The starting design is an antibody Fv modelled against a TOBE domain-containing protein from Rhodobacterales.

Target: MNFLSVTKTADRLMFGDGQSVAASGKLAELPNGNYMAGFRPNHLEIAKHSPDALEFTATLSVTEITGSETFVHLDHHGERWVGLIHGVHSLDIGKPITVHLDPSHVYIFGEDGRLFAPASYALAA

Starting design: VH: QVHLQQSGAELMKPGASVKISCKATGYTITDYFLEWVKQRPGHGLEWLGEILAIDGDTHYNEKFKGKATFTTDTSSNTAYMQLSSLTSEDSAVYYCSRGIEVGTLAYWGQGTSVTVSS VL: DIVMTQATPSIPVTPGESVSISCRSNKSLLLSNGNNLLYWFLQRPGQSPRLLIFRASNRASGVPDRFSGSGSGTAFTLRISRVEAADVGIYFCLQNLGLTPTFGAGTKLELK

Backbone model:
């Protein structure tokens, strides 16, 4: 699972790059402070499939090819992310790429690893 | 106090299946990852995979896909691992663990010995 | 999978000695933020593993300061100063950079 630092500020989850999403339901009740957003590699995509998708720039560091799937290792502000890319893609190690994440696939954890919200609850629009 | 209590030792025949339990007390299993680890003498430790009990999301070590299956029962605060089509290579001690990657504390069950007779 | 190698299977020690345990990976575990995704565990005889060191150099809660981790990239060292009888057991390194976490084969610390 990949992780991303987020900050709860009132009714918003702030991603530190100007992006934010509404903290609704149980997430609205969380104390303000720092949390970790978690997401699986298969939900990190090169293509934007939703207008609500979060956008991140990351640097490609390593690729792992398994059958028809390519796993990419990315550096996002010093943290390791893994993405799953379907098909065969050109590999430009050390160059920035833009990746997308639908916020509906995000888990919210505390810094001690406690899960506060599963994906189905975390970022309801 | 966080505690993980595993089921007792199992003596199994080749080709059978076995289900190991891991009962959590002191926390709710839907709040954390739960992980499974295999230990054979002379082969060290092997990570089998993990489960998020809240939605059943799993990640298996590719080597053990089809061998190990993780489930949970949130009403009893218990995780399970089933091993199928047992061979002598499955003879090991199996551990459940909470938060192997998380923080400064990792909690481990006491281990369950599985012996597959030849 | 990333392969973790602990080349020394056993180290005999006398209480009060200092000892170093090595672990190597076939791929760099270093992130650009300076963290290494490497972890050290101790398994005492008849017990479950216990986390000692996380992210190469950070002691887990309740671990004495005579345990220290060092190294970066592909080569790592666990140092134990003033070894005590309670330190006997098997020491494992673990990487968590790859798709699958993997352990070294272990290094057994034994009293002479």
């Amino acid at each position: 699972m990949n992780f991303l630092s987020v900050t709860k500020t009132a009714d918003r989850l702030m991603f530190g790059d100007g992006q934010s999403v509404a903290a609704s339901g149980k997430l609205a009740e969380l104390p303000n402070g720092n949390y970790m957003a978690g997401f699986r590699p298969n939900h990190l995509e090169i293509a934007k499939h939703s207008p609500d998708a979060l956008e991140f720039t990351a640097t490609l560091s390593v690729t792992e090819i398994t059958g028809s799937e390519t796993f990419v290792h990315l550096d996002h502000h010093g943290e390791r992310w893994v993405g799953l890319i379907h098909g065969v893609h050109s590999l430009d190690i050390g160059k920035p790429i833009t990746v997308h994440l639908d916020p509906s696939h995000v888990y919210i954890f505390g810094e001690d690893g406690r899960l506060f919200a599963p994906a189905s609850y975390a970022l309801a629009a | 106090q966080v505690h993980l209590q595993q089921s007792g030792a199992e003596l199994m025949k080749p080709g059978a299946s076995v289900k190991i339990s891991c009962k959590a007390t002191g926390y709710t299993i839907t709040d954390y990852f739960l992980e499974w680890v295999k230990q054979r003498p002379g082969h060290g430790l092997e990570w089998l995979g993990e489960i998020l009990a809240i939605d059943g999301d799993t990640h298996y070590n590719e080597k053990f896909k089809g061998k190990a299956t993780f489930t949970t029962d949130t009403s009893s605060n218990t995780a399970y691992m089933q091993l199928s089509s047992l061979t002598s290579e499955d003879s090991a001690v199996y551990y459940c663990s909470r938060g192997i990657e998380v923080g400064t504390l990792a909690y481990w069950g006491q281990g369950t010995s599985v012996t597959v007779s030849s | 999978d990333i392969v973790m190698t602990q080349a020394t299977p056993s180290i005999p020690v006398t209480p009060g000695e200092s000892v170093s345990i090595s672990c190597r990976s076939n791929k760099s575990l270093l992130l650009s933020n300076g963290n290494n995704l490497l972890y050290w565990f101790l398994q005492r005889p008849g017990q479950s593993p216990r986390l000692l060191i996380f992210r190469a150099s950070n002691r887990a809660s309740g671990v004495p300061d005579r345990f220290s981790g060092s190294g970066s990239g592909t080569a790592f060292t666990l140092r134990i100063s003033r070894v005590e009888a309670a330190d006997v057991g098997i020491y494992f390194c673990l990487q968590n950079l790859g798709l699958t976490p993997t352990f070294g084969a272990g290094t057994k610390l034994e009293l002479k």

H: and L: mark the binder's heavy and light chains, and unprefixed residues belong to the target. Numbering runs sequentially along each chain, not by an antibody scheme. All structures and outcomes here are predicted, not measured.

In CDR-H1, H:Asp31 forms a salt bridge with Arg114, and H:Phe33 lies against Met1 and Phe109. In CDR-H2, H:Glu50 and H:Asp57 pair with Arg40, while H:Leu52 and H:Asp55 meet Tyr107. CDR-H3 reaches Gly113, and CDR-L1 and CDR-L3 gather around Arg80. Each mutant is compared with the parent, the best design so far.

What is the expected binding outcome of H:D31G/L:G98D relative to the parent?

Result: Likely greatly impaired. Glycine cannot keep H:Asp31's salt bridge to Arg114, and aspartate adds bulk and charge where L:Gly98 grazes His73 and Arg80. Either could matter, but the mutant has no reliable pose to inspect.

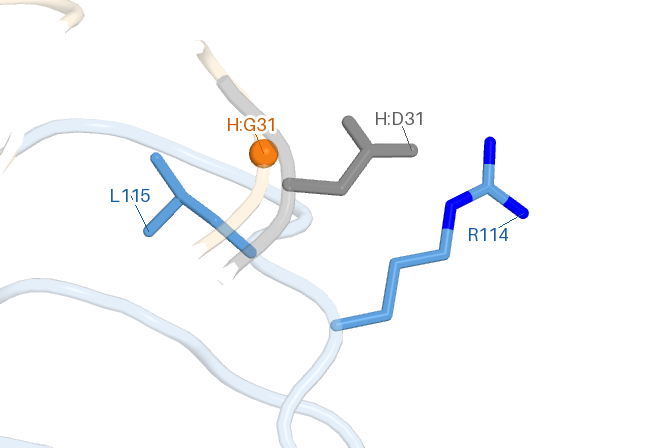
H:D31G beside Arg114 and Leu115, with the old side chain gray, the new one orange and target residues blue. Throughout, dashed lines are the polar contacts of just the one model drawn; the description keeps to bonds found in a majority of the models.

What happens to binding when the binder carries H:L52A/L:L31E?

Result: It probably deteriorates sharply. H:Leu52 rests against Tyr107 and L:Leu31 against Arg80. Losing both greasy side chains may cost more than a glutamate near arginine can repay, though the mutant's placement is too uncertain to tell.

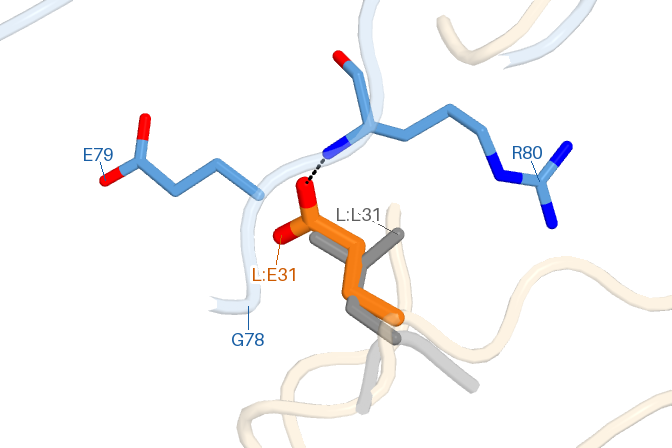
L:L31E near Gly78, Glu79 and Arg80.

How does H:H59E/L:L97D fare against the target?

Result: It is predicted to fare better, and becomes the parent. H:His59 only brushes Arg40, whereas glutamate forms a salt bridge with it and hydrogen-bonds to the Met1 backbone. L:Asp97 trades leucine's packing and backbone hydrogen bond with Arg80 for a salt bridge. L:Gly98 gains a backbone hydrogen bond to Met1, although L:Asn33 loses Gly78. Matching acids to arginines plausibly helps, but neither substitution is tested alone.

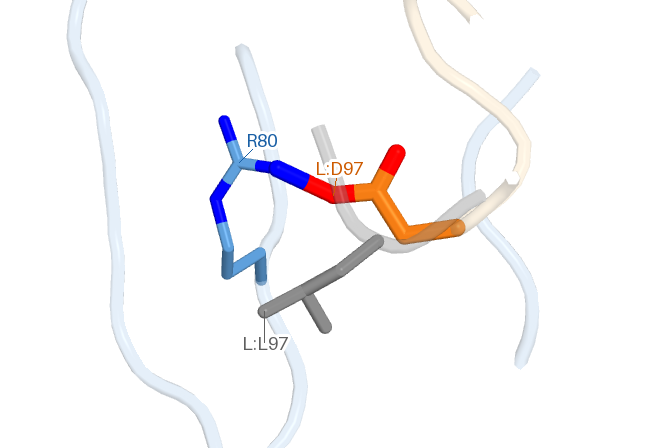
L:L97D beside Arg80, with the old binder overlaid on the new pose.

Which direction does binding move with H:G103R/L:S32P/L:G98M?

Result: Downward, by prediction. H:Arg103 merely grazes Met1, while L:Pro32 settles closer against His77 and Gly78. L:Met98 reaches Phe3 but lacks glycine's backbone hydrogen bond to Met1, a loss that may outweigh the added packing.

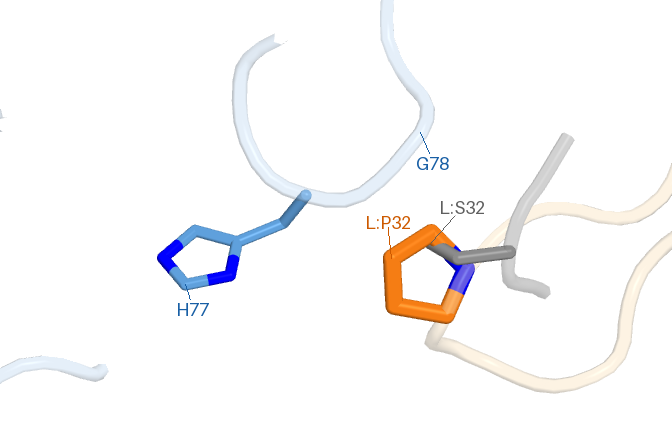
L:S32P beside His77 and Gly78.

What binding outcome is expected for H:D55L/L:L30G?

Result: Likely much weaker than the parent. Leucine cannot make H:Asp55's hydrogen bond to Tyr107 and lies against Ala122 instead. Position L:30 stays peripheral. H:Asp57 picks up a bond to Tyr107 and H:Tyr32 one to Asp112, apparently too little compensation, and the L:Gly98 bond to Met1 disappears.

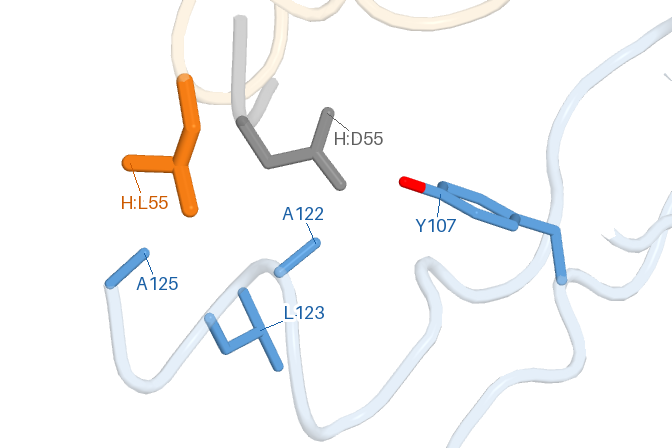
H:D55L with Tyr107, Ala122, Leu123 and Ala125.

What happens to binding with H:L52V/H:V102P?

Result: It probably deteriorates greatly. The shorter H:Val52 keeps Tyr107 but no longer reaches Phe109. H:Pro102 keeps Phe3 and exchanges Gly113 for Phe109. Reduced reach in CDR-H2, or proline's constraint on the CDR-H3 backbone, could be responsible.

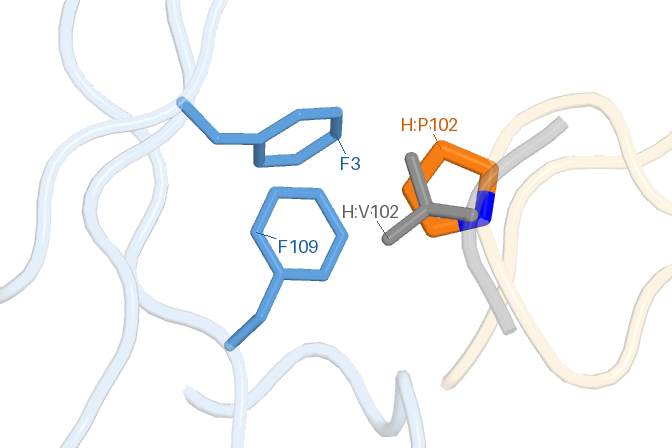
H:V102P with Phe3 and Phe109, the old binder overlaid on the new pose.

How does the H:D55R/H:E59L mutant compare with the parent?

Result: It fares far worse in the model. H:Arg55 leaves Tyr107 for Tyr121, and H:Leu59 loses both the Arg40 salt bridge and the Met1 hydrogen bond. H:Asp57 gains hydrogen bonds, yet removing two acids near Arg40 and adding a positive charge seems a poor match.

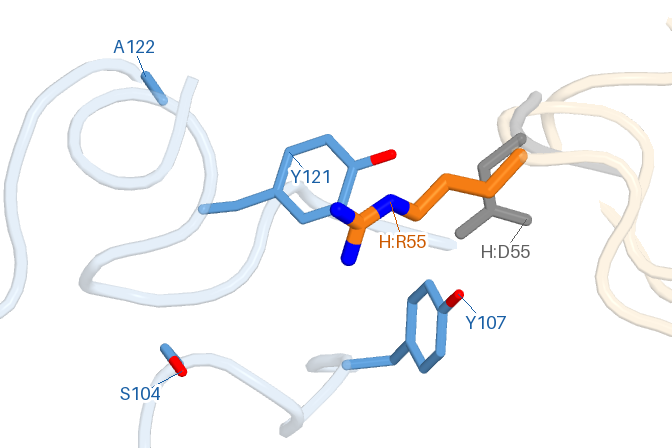
H:D55R with Ser104, Tyr107, Tyr121 and Ala122.

Which way does binding move with H:Y32W/H:L52Q/H:E59T?

Result: Steeply downward, as computed. The substitutions enlarge the ring against Gly113 and Arg114, put a polar amide where leucine meets Tyr107 and Phe109, and remove an acidic partner of Arg40. No dependable pose emerges to separate these effects.

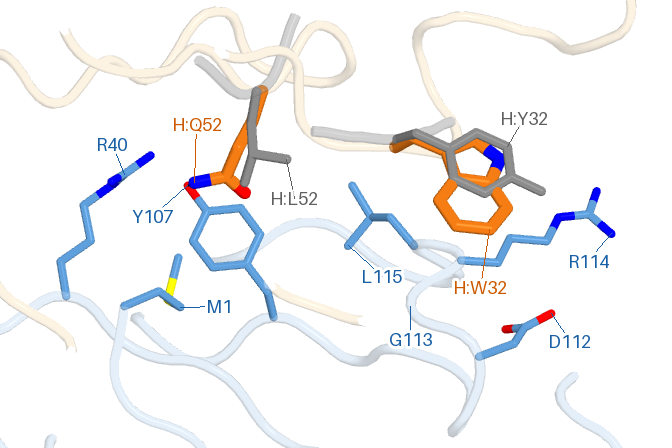
H:Y32W and H:L52Q with nearby target residues, including Tyr107, Gly113 and Arg114.

What is the expected outcome of H:T58H/H:I100G/H:E101Y?

Result: Likely improved, and this mutant becomes the parent. H:Tyr101 lies against Phe3 as glutamate does, but an aromatic ring may suit that nonpolar partner better. Position H:58 still only skims Arg40, and H:100 has no lasting target contact before or after. H:Val102 gains contact with Glu111, perhaps because glycine lets the loop adjust. No single substitution can take the credit.

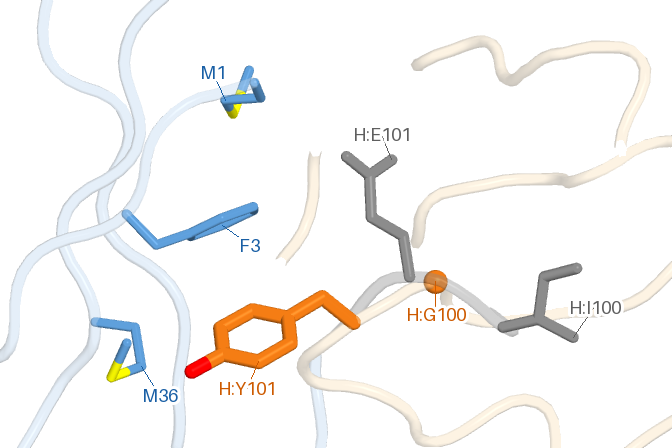
H:E101Y and H:I100G near Met1, Phe3 and Met36.

What becomes of binding with H:E59H/H:Y101E/H:V102L?

Result: It probably deteriorates. H:His59 loses the hydrogen bond to Met1. H:Glu101 leaves Phe3 and hovers near Glu111 and Asp112, where like charges may repel. H:Leu102 keeps most of valine's contacts, exchanging Glu111 for Phe109.

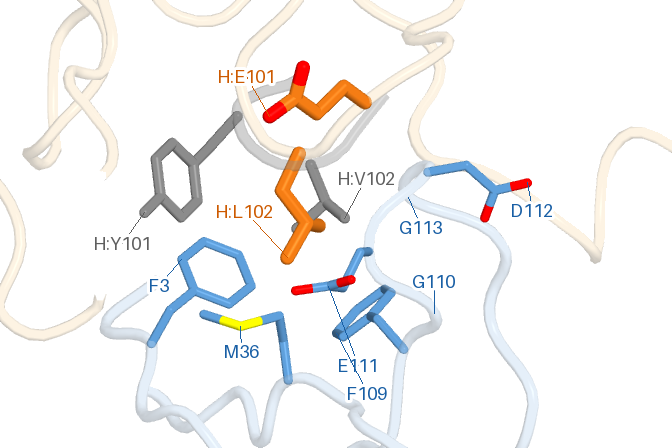
H:V102L and H:Y101E with Phe3, Met36 and the stretch from Phe109 to Gly113.

How does H:T30S/L:L99R fare against the target?

Result: It is predicted to fare worse. Position H:30 stays at the fringe of Leu115. L:Arg99 keeps Val82, exchanges Arg80 for Phe71 and forms a salt bridge with Glu64. However, H:Val102 loses Phe3 and Gly113, and L:Gly98 its bond to Met1, so the new ion pair may come at the expense of the wider fit.

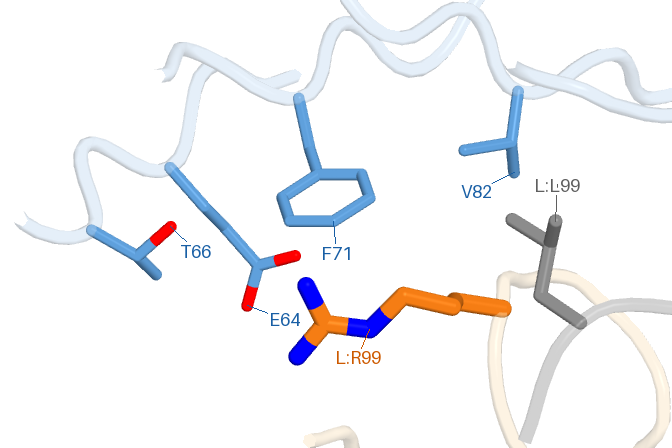
L:L99R with Glu64, Thr66, Phe71 and Val82, the old binder overlaid on the new pose.

In which direction does H:E59H/H:V102L/L:D97L move binding?

Result: Far downward, by prediction. L:Leu97 still touches Arg80 but cannot form the salt bridge. H:His59 and L:Gly98 lack the parent's hydrogen bonds to Met1, and H:Leu102 retains only Glu111. The drop is larger than in the preceding mutant with H:E59H/H:V102L, which suggests, without proving, that L:Asp97 matters.

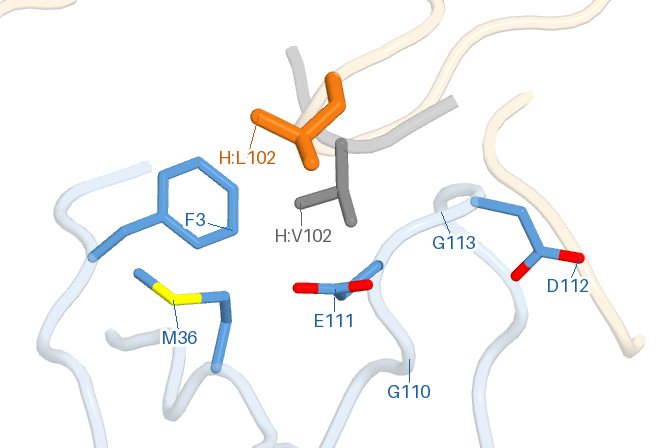
H:V102L with Phe3, Met36 and the loop from Gly110 to Gly113.

What outcome is expected for H:Y32I/H:I54K/L:L99K?

Result: Binding is likely severely impaired. H:Ile32 keeps Arg114 but loses Gly113. H:Lys54 abandons Leu115 and Pro118 for Tyr121, and L:Lys99 leaves Arg80 and Val82. The binder shifts on the target, plausibly because charged lysines are poor replacements at these packing sites.

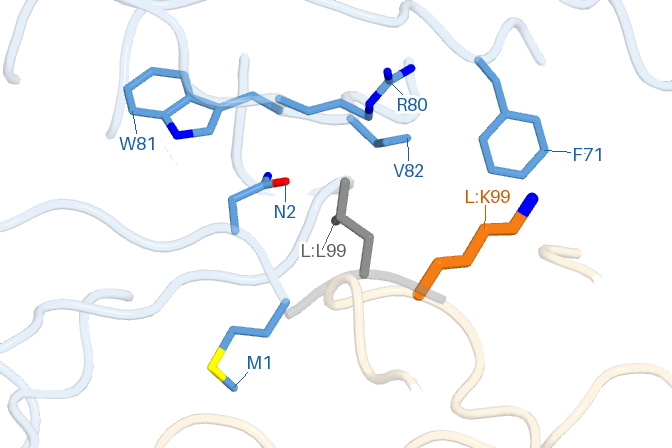
L:L99K with surrounding target residues, including Met1, Arg80 and Val82.

What happens to binding when the binder carries H:Y32D/H:Y101W/L:K27Y?

Result: It probably deteriorates sharply. H:Trp101 spreads across Phe3, Met36 and Phe109 and makes a backbone hydrogen bond with Gly113, while L:Tyr27 leans on Arg80. But H:Asp32 loses tyrosine's hold on Gly113 and Arg114, the binder shifts, and H:Asp31 and H:Ile54 lose their links to Leu115. The extra aromatic contact apparently cannot offset that disruption.

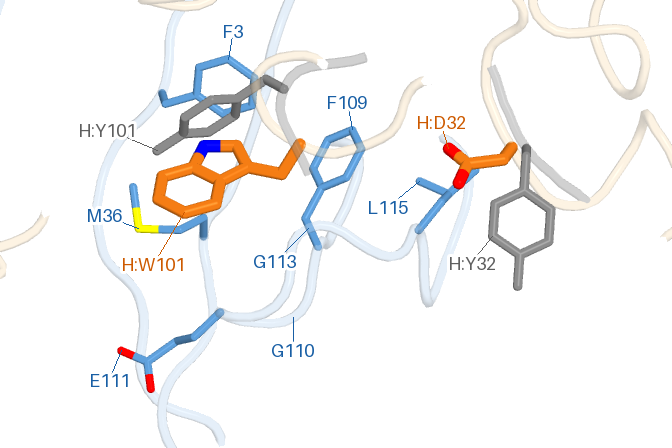
H:Y101W and H:Y32D with target residues including Phe3, Phe109, Gly113 and Leu115, the old binder overlaid on the new pose.

How does H:F33W/H:D55E compare with the parent?

Result: It fares far worse in the model. Both substitutions keep the chemistry but add size. Tryptophan may crowd Met1 and Phe109, and glutamate may overshoot Tyr107, though without a trustworthy pose these remain guesses.

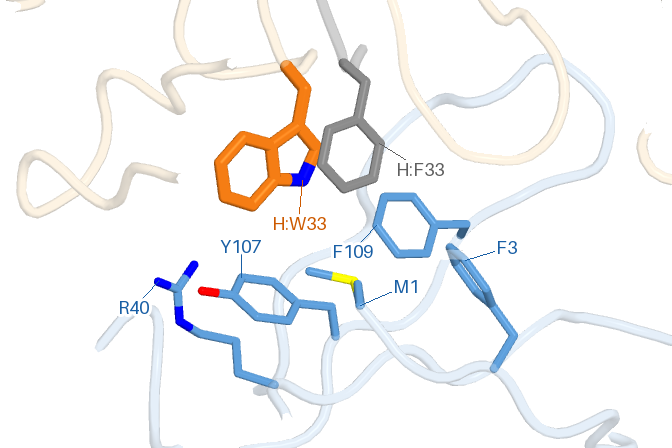
H:F33W with Met1, Phe3, Arg40, Tyr107 and Phe109.

The best design overall carries H:T58H/H:H59E/H:I100G/H:E101Y/L:L97D. It is predicted to bind far better than the starting design, with a confidently modelled interface.

Final design: VH: QVHLQQSGAELMKPGASVKISCKATGYTITDYFLEWVKQRPGHGLEWLGEILAIDGDHEYNEKFKGKATFTTDTSSNTAYMQLSSLTSEDSAVYYCSRGGYVGTLAYWGQGTSVTVSS VL: DIVMTQATPSIPVTPGESVSISCRSNKSLLLSNGNNLLYWFLQRPGQSPRLLIFRASNRASGVPDRFSGSGSGTAFTLRISRVEAADVGIYFCLQNDGLTPTFGAGTKLELK

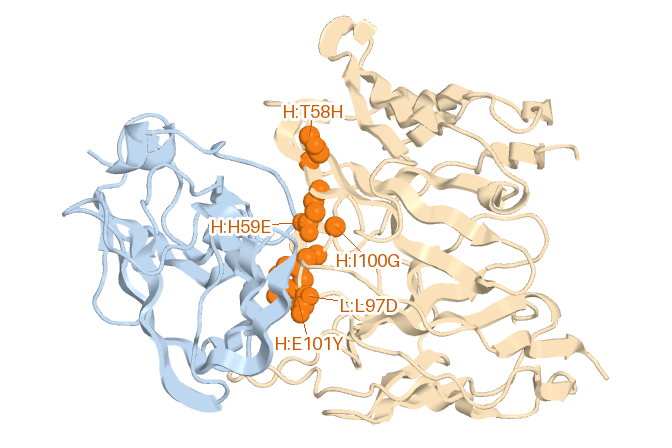
The final complex, with the target pale blue, the binder pale orange and side chains that differ from the start as orange spheres.

Every mutant combines substitutions, so preferences at single positions are inferences. The predictions favor acids facing the target's arginines: H:Asp31 at Arg114, H:Glu50 and H:Asp57 at Arg40, and L:Asp97 at Arg80. They also favor hydrogen bonds from H:Asp55 to Tyr107, and from H:Glu59 and L:Gly98 to the Met1 backbone.

For packing, they favor aromatic rings at H:Tyr32 against Gly113 and Arg114, H:Phe33 against Met1 and Phe109, and H:Tyr101 against Phe3. Branched aliphatic side chains suit H:Leu52 on Tyr107 and Phe109, H:Ile54 on Leu115 and Pro118, H:Val102 on Phe3 and Met36, and L:Leu99 on Arg80 and Val82.

The predictions discourage removing those acids, shortening H:Leu52, replacing L:Gly98, swapping the aromatic rings for tryptophan, and putting positive charge at H:54, H:55 or L:99. They favor new contacts that leave the existing fit largely intact.